The target was an Lrp/AsnC family transcriptional regulator.

Target sequence: MPKLKLDAIDRRILAALQRDARLTNVQLAEEIGLSPSPCLRRVRLLEEAGVISGYHATLHRGELGLGLTVFVGIKVERHRDETAAAFREAVKALPEVISCHLVSGEADFLLQVVVPDLAGYEQFLMGALLKLPGVSDIRSNFAIQTVKAEGPLPLDHLPEPHLPGPHLPGPHLPGPPGPKLPAARRG

Starting minibinder sequence: SIKFDLSKPFTSEIPGIGSLKEAFEILELMREAIKKYAKPDDEYIMQLRVVKKDGKLHLTTELEKN

Here is the predicted structure of the unmutated complex.
């Protein structure tokens, strides 16, 4: 499907939901300056278009005993395209790897790995990373302190929010779409 | 036993697969030193590098105040 064009109202909806995805439709509509029906329709359209890709709980790593974060730079032997493709598929299957990016620079791939401690990382390095296809050089940078955790996406490049003045009605939209079950909030 | 002066860089090269336990013992000592002695705003590079060459692992640990 073609990408949905976002307007200023959509930007305000996205900003509000990134701040608090547990807002009820009534609460969200009040914040945006819409009636509940057109607000719900806009949220549904954003979900259907994939602009809102999901809802997930944000979990605290330390409270779950996940006390070690490691940023891992990996070089993969570049003799064959099949090796890089095999590496990509294998790394997707590793639950300890919460993100993996093909990057420029010294390393080919940059991973964020989360484990309980150094003993857990030793087991993961031996049991998983060193077994990945084509791996020749692994640089593990151990996070000393998390200064800023993953935050909301910036939205300032989108159209500016337009707020109705006092007593101006919100946009009138056709009948409400059916509700969708939200996914779990993302962390 | 190894003690770290956090004001100075430390690098250790550890050859062979049997040295992986030694590398992780060194990393544990680095982490303990940072937890115990580092000032709140200090930044450190703590790194383990593993290079696979000729069927062998070559290991380097590094601790440096950035």
């Amino acid at each position: 499907m073609p990408k949905l064009k976002l307007d200023a109202i959509d930007r305000r909806i996205l900003a509000a939901l990134q701040r608090d995805a547990r807002l009820t439709n009534v609460q969200l509509a009040e914040e945006i300056g819409l009636s509940p029906s057109p607000c719900l329709r806009r949220v549904r359209l954003l979900e259907e278009a994939g602009v809102i890709s999901g809802y997930h709980a944000t979990l605290h790593r330390g409270e779950l005993g996940l006390g070690l974060t490691v940023f891992v730079g990996i070089k993969v032997e570049r003799h064959r395209d099949e090796t890089a493709a095999a590496f990509r598929e294998a790394v997707k299957a590793l639950p300890e790897v919460i993100s993996c990016h093909l990057v420029s620079g010294e390393a080919d791939f940059l991973l964020q790995v989360v484990v309980p401690d150094l003993a857990g990382y030793e087991q993961f390095l031996m049991g998983a990373l060193l077994k990945l296809p084509g791996v020749s050089d692994i640089r593990s940078n151990f996070a000393i302190q998390t200064v800023k955790a993953e935050g909301p996406l910036p939205l300032d490049h989108l159209p500016e929010p337009h707020l109705p003045g006092p007593h101006l009605p919100g946009p009138h939209l056709p009948g409400p779409p059916g509700p969708k079950l939200p996914a779990a909030r993302r962390g | 036993s190894i003690k770290f002066d956090l004001s100075k860089p430390f690098t250790s090269e550890i050859p062979g697969i049997g040295s992986l336990k030694e590398a992780f013992e060194i990393l544990e000592l680095m982490r303990e030193a940072i937890k115990k002695y580092a000032k709140p705003d200090d930044e450190y590079i703590m790194q383990l590098r593993v290079v696979k060459k000729d069927g062998k692992l070559h290991l380097t640990t590094e601790l440096e105040k950035n």

All structures and binding effects described here were computed, not measured.

## Round 1: E28S, I34V, I45Y, Q47E

Substituting E28S, I34V, I45Y and Q47E left the binder about level by the score with the starting design, which remained the current lead. On the binder's second strand, E47 kept the hydrogen bond to target N141 and added a salt bridge to target R139, while Y45 only grazed both. In the binder's helix, the shorter S28 and V34 largely lost their packing against target L118 and I144, respectively. Gains and losses may have cancelled.

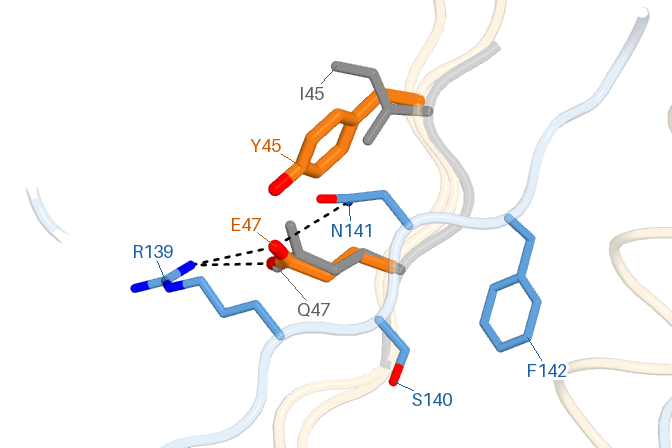
Q47E and I45Y near target R139 and N141, with old side chains in gray, new ones in orange and target residues in blue. In every panel, a dashed line is a polar contact in that particular model; only those that persist from model to model count as bonds in the text.

## Round 2: R31Y, M46P

R31Y with M46P gave a far poorer predicted binder. Helix residue 31 traded a hydrogen bond to the target G67 backbone and contact with target L118 for packing against target F142 and I144. On the second strand, P46 lost the backbone hydrogen bond that methionine had made with target F142. Proline has no amide hydrogen and suits strands poorly, so it was the likelier cause.

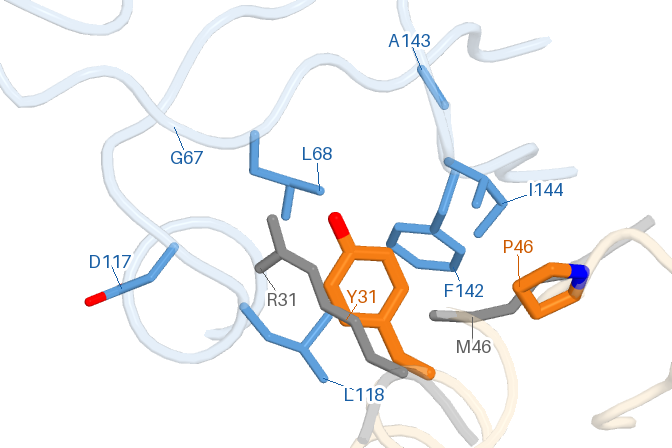
R31Y and M46P with target G67, L118, F142 and I144.

## Round 3: L20K, K21R, Q47E, V50S

The combination of L20K, K21R, Q47E and V50S was neither superior nor inferior by the score and was not kept. E47 again formed a salt bridge with target R139, with no net benefit. In the helix, K20 still lay against target M126, and R21 stayed at the fringe of target E122. S50 preserved the backbone hydrogen bond to target I138, which does not require a valine side chain.

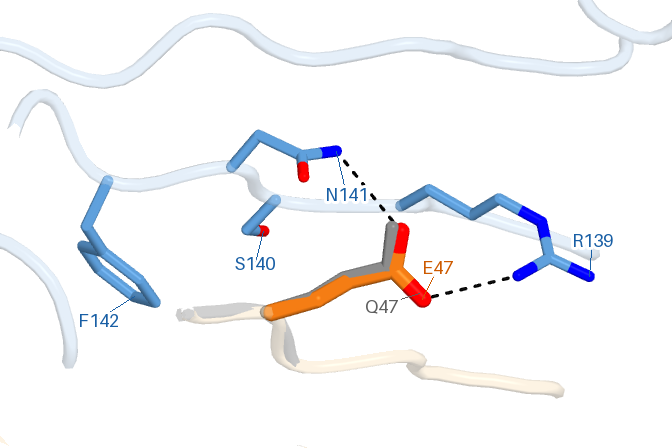
Q47E beside target R139 and N141.

## Round 4: F24G, R49K

With F24G and R49K, the design was far inferior by the score. Binder F24 had reached from the helix to target L118, Y121, E122 and L125, and glycine left only a trace of contact with the first. On the strand, K49 lost the salt bridge to target D137 but stayed near the like charge of target R139. Either loss could have mattered, and new contacts from binder L20, K21 and Q47 did not compensate.

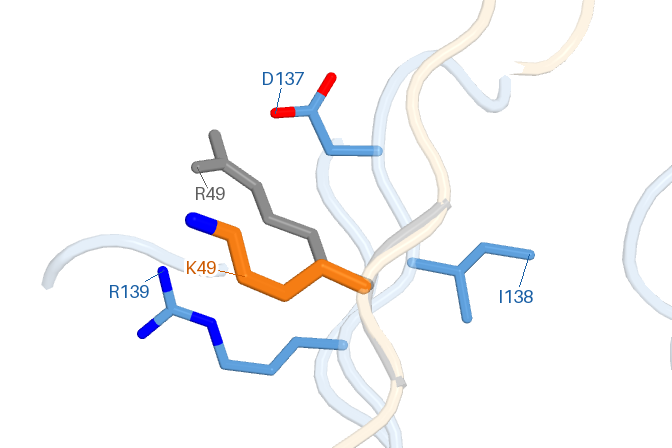
R49K next to target D137 and R139.

## Round 5: F24L, L57F

A much poorer predicted binder resulted from F24L and L57F. Of the four target residues that F24 had covered, leucine retained only E122, and binder L27 and R31 also came away from target L118. F57, on the third strand, met target L130 as leucine had. This suggested that the target's helical patch needed the broad ring at binder position 24, although a cost from F57 could not be excluded.

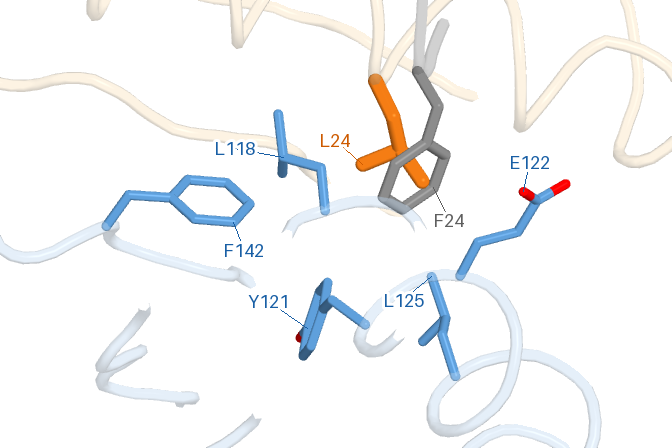
F24L among target L118, Y121, E122 and L125.

## Round 6: L48Y, K52Y

L48Y and K52Y made the design far inferior by the score, and it could not be placed reliably on the target. In the current lead, L48 paired its backbone with target S140 and rested against target F142, while K52 hydrogen-bonded to the backbones of target L130 and S136. Tyrosine may have been too bulky or polar at position 48, but there were no dependable new contacts to show this.

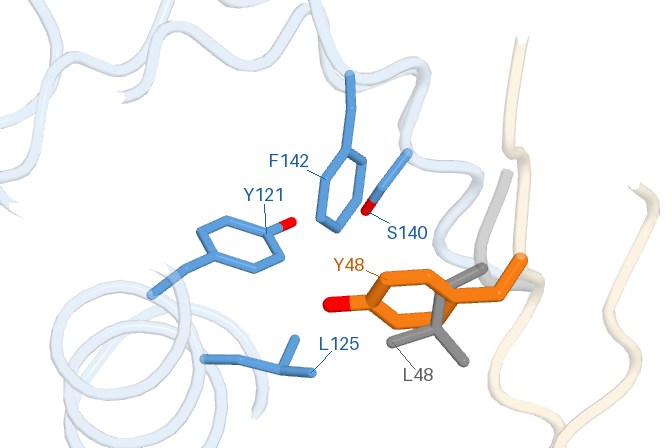
L48Y with target Y121, L125, S140 and F142.

## Round 7: L48F, R49Y

The neighbouring strand substitutions L48F and R49Y produced a far poorer predicted binder. F48 kept both the backbone bond to target S140 and the contact with target F142. Y49 still leaned on target R139 but could not form a salt bridge with target D137. That was the clearest loss, as it had been for K49 in round 4, though the larger ring at position 48 may also have fitted less well.

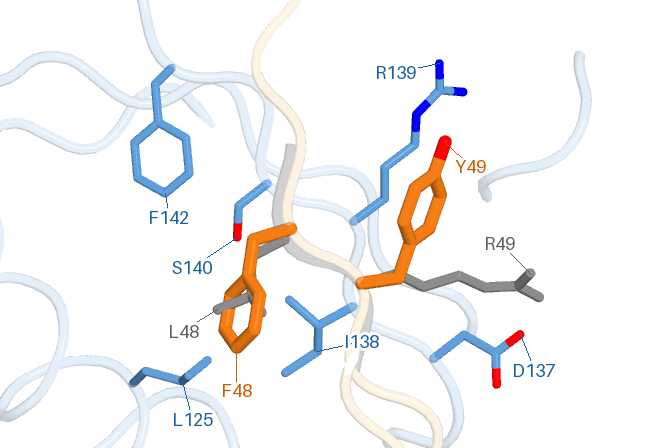
L48F and R49Y along target D137, R139, S140 and F142.

## Round 8: L27F, P40V

By the score, the variant carrying L27F and P40V was far inferior to the current lead. Its position on the target was uncertain. Helix residue L27 had sat against target L118 and F142, whereas loop residue P40 had only brushed target Q145. An aromatic ring may have crowded the hydrophobic contact, or removing proline may have changed the binder's loop.

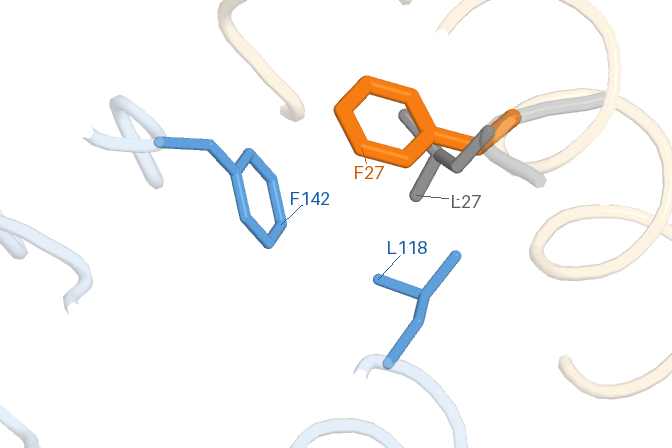
L27F near target L118 and F142.

## Round 9: K21Y, Q47L, L48T, K52F

Together, K21Y, Q47L, L48T and K52F yielded a much poorer predicted binder, with no trustworthy model of the complex. Three of the substitutions fell on the strand that paired with the target. Leucine could not reproduce the side-chain hydrogen bond from Q47 to target N141, and threonine offered target F142 less hydrophobic surface than L48. The damage could not be assigned to any one change.

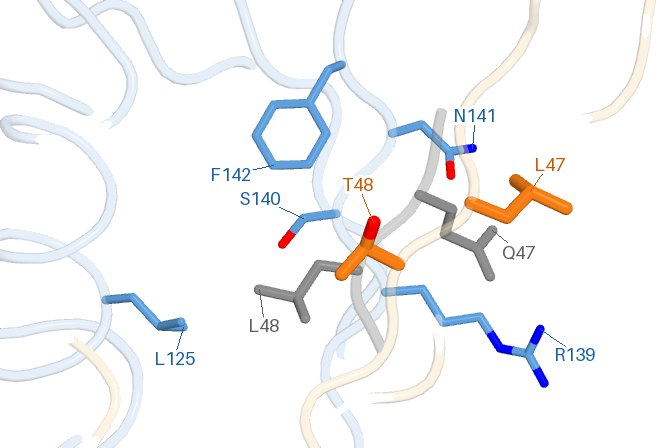
L48T and Q47L, laid onto the earlier design's pose, with target R139, S140, N141 and F142.

## Round 10: R31E, I34L, K52P, N66Q

R31E, I34L, K52P and N66Q gave a better predicted binder, which became the current lead with all four substitutions. E31 stayed against target L118 but lost the hydrogen bond to target G67, and L34 only skimmed target I144. P52 kept contact with target S136 while giving up the hydrogen bonds to target L130 and S136. Terminal Q66 had no lasting contact. Binder M46 gained packing against target L118, but the contacts, mostly losses, did not readily explain the improvement.

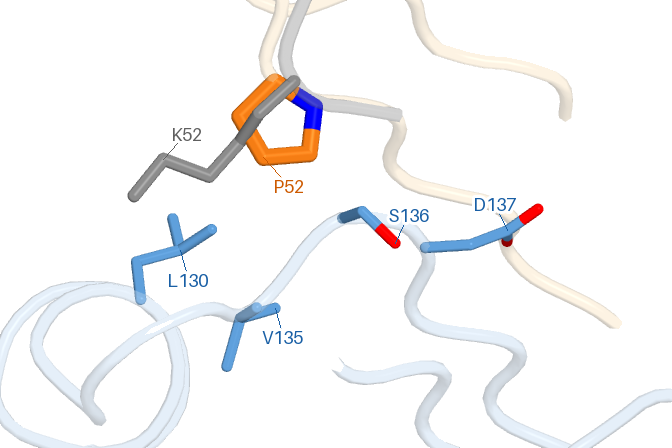
K52P beside target L130, V135 and S136.

## Round 11: L29D, A33S

The score was essentially unchanged by L29D and A33S, and the pair was not carried forward. Neither helix position made steady contact with the target before or after, which was consistent with their accepting more polar side chains.

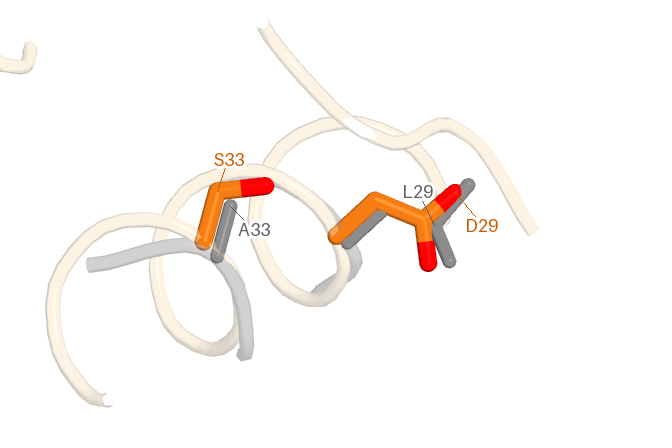
L29D and A33S, with no target residue close enough to be drawn.

## Round 12: L20K, L48W

Pairing L20K with L48W left the design far inferior by the score and without a reliable placement. In the current lead, L20 touched target L125 and M126, and L48 lay against target F142. Because L20K had been tolerated among the substitutions of round 3, suspicion fell on tryptophan, which was probably too large for the space leucine filled.

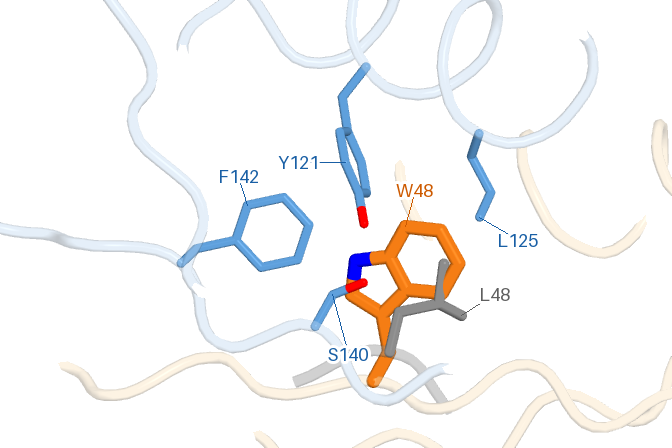
L48W among target Y121, L125, S140 and F142.

## Round 13: E31K, V50R

The design with E31K and V50R was a far poorer predicted binder, and its binding geometry was unresolved. E31 had contacted target L118, and V50 had paired its backbone with target I138. Position 31 had originally held a positive residue, and position 50 had accepted a small serine. A long, charged arginine near the hydrophobic target I138 was therefore the more plausible problem, though the charge reversal at 31 may have contributed.

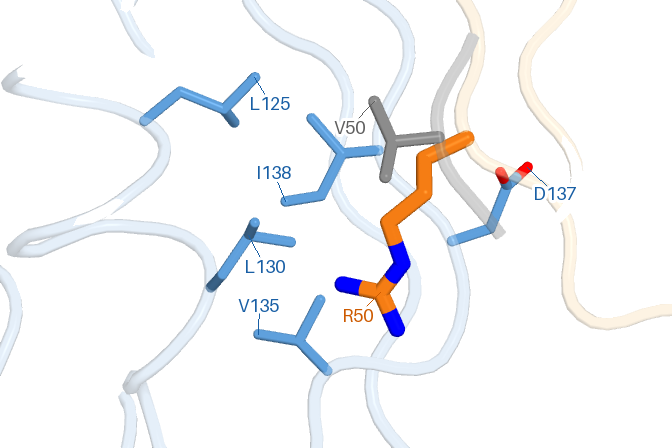
V50R with target L125, L130, V135 and I138.

## Round 14: L27Y, E28L

The helix substitutions L27Y and E28L proved far inferior by the score. No dependable arrangement of the complex emerged. Both original residues had contacted target L118, and L27 had also met target F142. As in round 8, an aromatic ring at position 27 may have been too bulky, but again it was not tested alone.

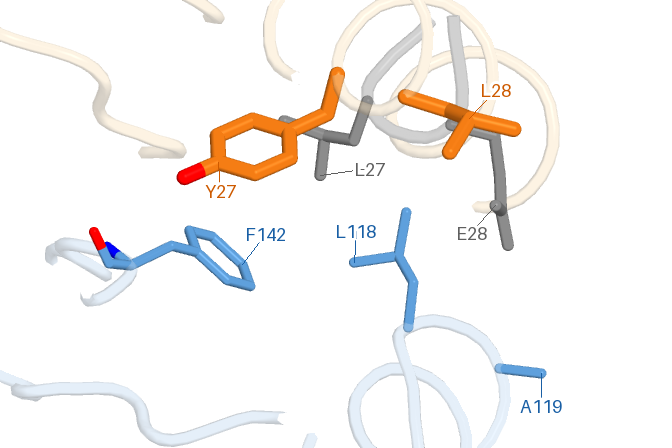
L27Y and E28L near target L118, A119 and F142.

## Round 15: L48R, V51W

Introducing L48R and V51W made a much poorer predicted binder that could not be confidently positioned. Binder V51 had made only glancing contact with target S136 and D137, while L48 had nestled against target F142. Putting a charge into that hydrophobic contact was probably costly, and the share due to tryptophan was unknown.

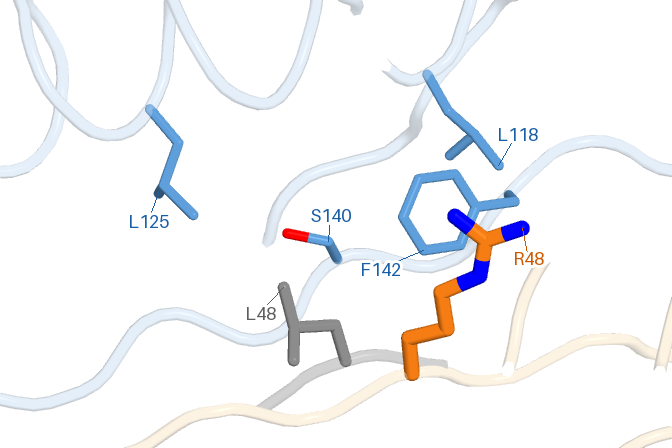
L48R, laid onto the earlier design's pose, with target L118, L125, S140 and F142.

## Round 16: P15T, L29D

With P15T and L29D, the design was superior by the score and became the current lead. Neither loop position 15 nor helix position 29 steadily touched the target in either design, so the contacts offered no explanation. L29D had made no difference alongside A33S in round 11, which hinted at an indirect effect of P15T or of the pair, perhaps on the binder's own fold.

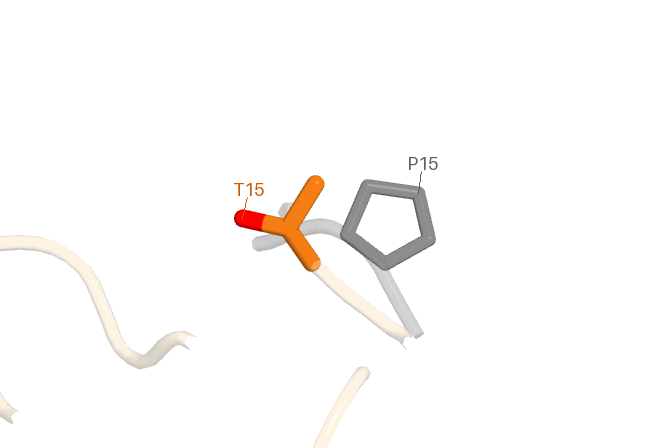
P15T, with no target residue near enough to appear.

## Round 17: E31V, Q47H

E31V and Q47H gave a poorer predicted binder than the current lead and were dropped. V31 rested against target L118 as glutamate had. H47 kept the hydrogen bond to target N141, and added packing against target R139 and a bond to the target S140 backbone. The contacts did not account for the decline.

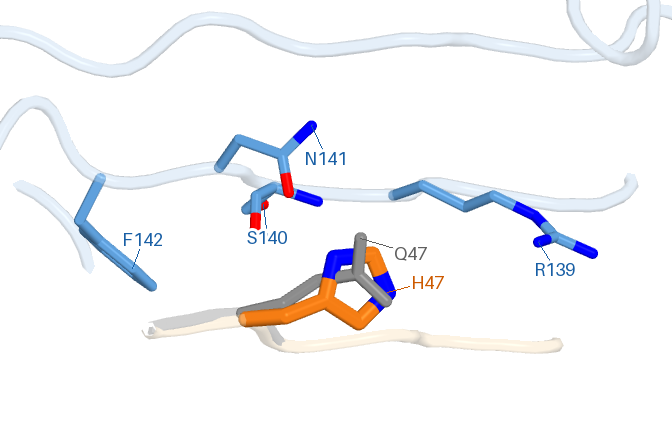
Q47H beside target R139, S140 and N141.

## The final design

The best design overall came from round 16 and was a better predicted binder than the start, with a confidently modelled interface. It carried P15T, L29D, R31E, I34L, K52P and N66Q.

Final sequence: SIKFDLSKPFTSEITGIGSLKEAFEILEDMEEALKKYAKPDDEYIMQLRVVPKDGKLHLTTELEKQ

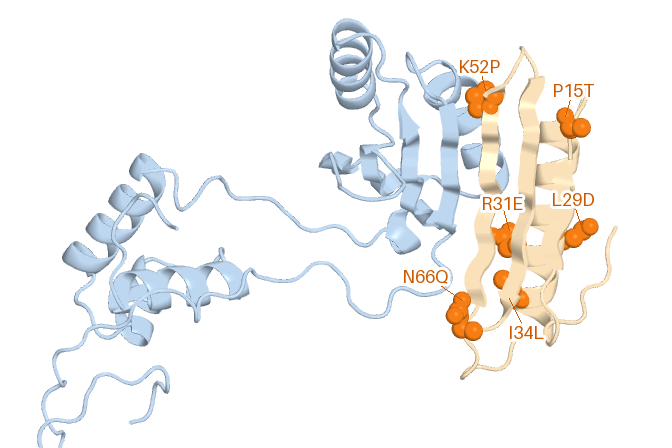
The whole final complex, with the target in pale blue, the binder in pale orange and side chains that differ from the start as orange spheres.

## What this target wanted from a binder

The predictions favored a binder strand paired with the target's strand, through backbone hydrogen bonds from binder M46, L48 and V50 to target F142, S140 and I138, respectively. Beside it, the binder's helix covered a largely hydrophobic patch around target L118, and binder L57 met target L130.

Since every round combined substitutions, the preferences at single positions were inferences. On the binder, the predictions favored a broad aromatic side chain at 24, leucine at 27 and 48, methionine at 46, and arginine at 49 to reach target D137. Position 50 accepted valine or serine, position 47 glutamine or glutamate, and position 20 leucine or lysine. Glutamate at 31 and proline at 52 belonged to a favored combination.

The predictions argued against shrinking binder F24, putting aromatics at 27, replacing L48 with aromatic, polar or charged residues, losing the R49 salt bridge, and placing proline at 46 or arginine at 50. Extra polar contacts at 47 brought no net gain in the combinations tried. The designs with better predicted binding kept the hydrophobic core and central strand pairing intact, and differed at the rim of the interface or away from it.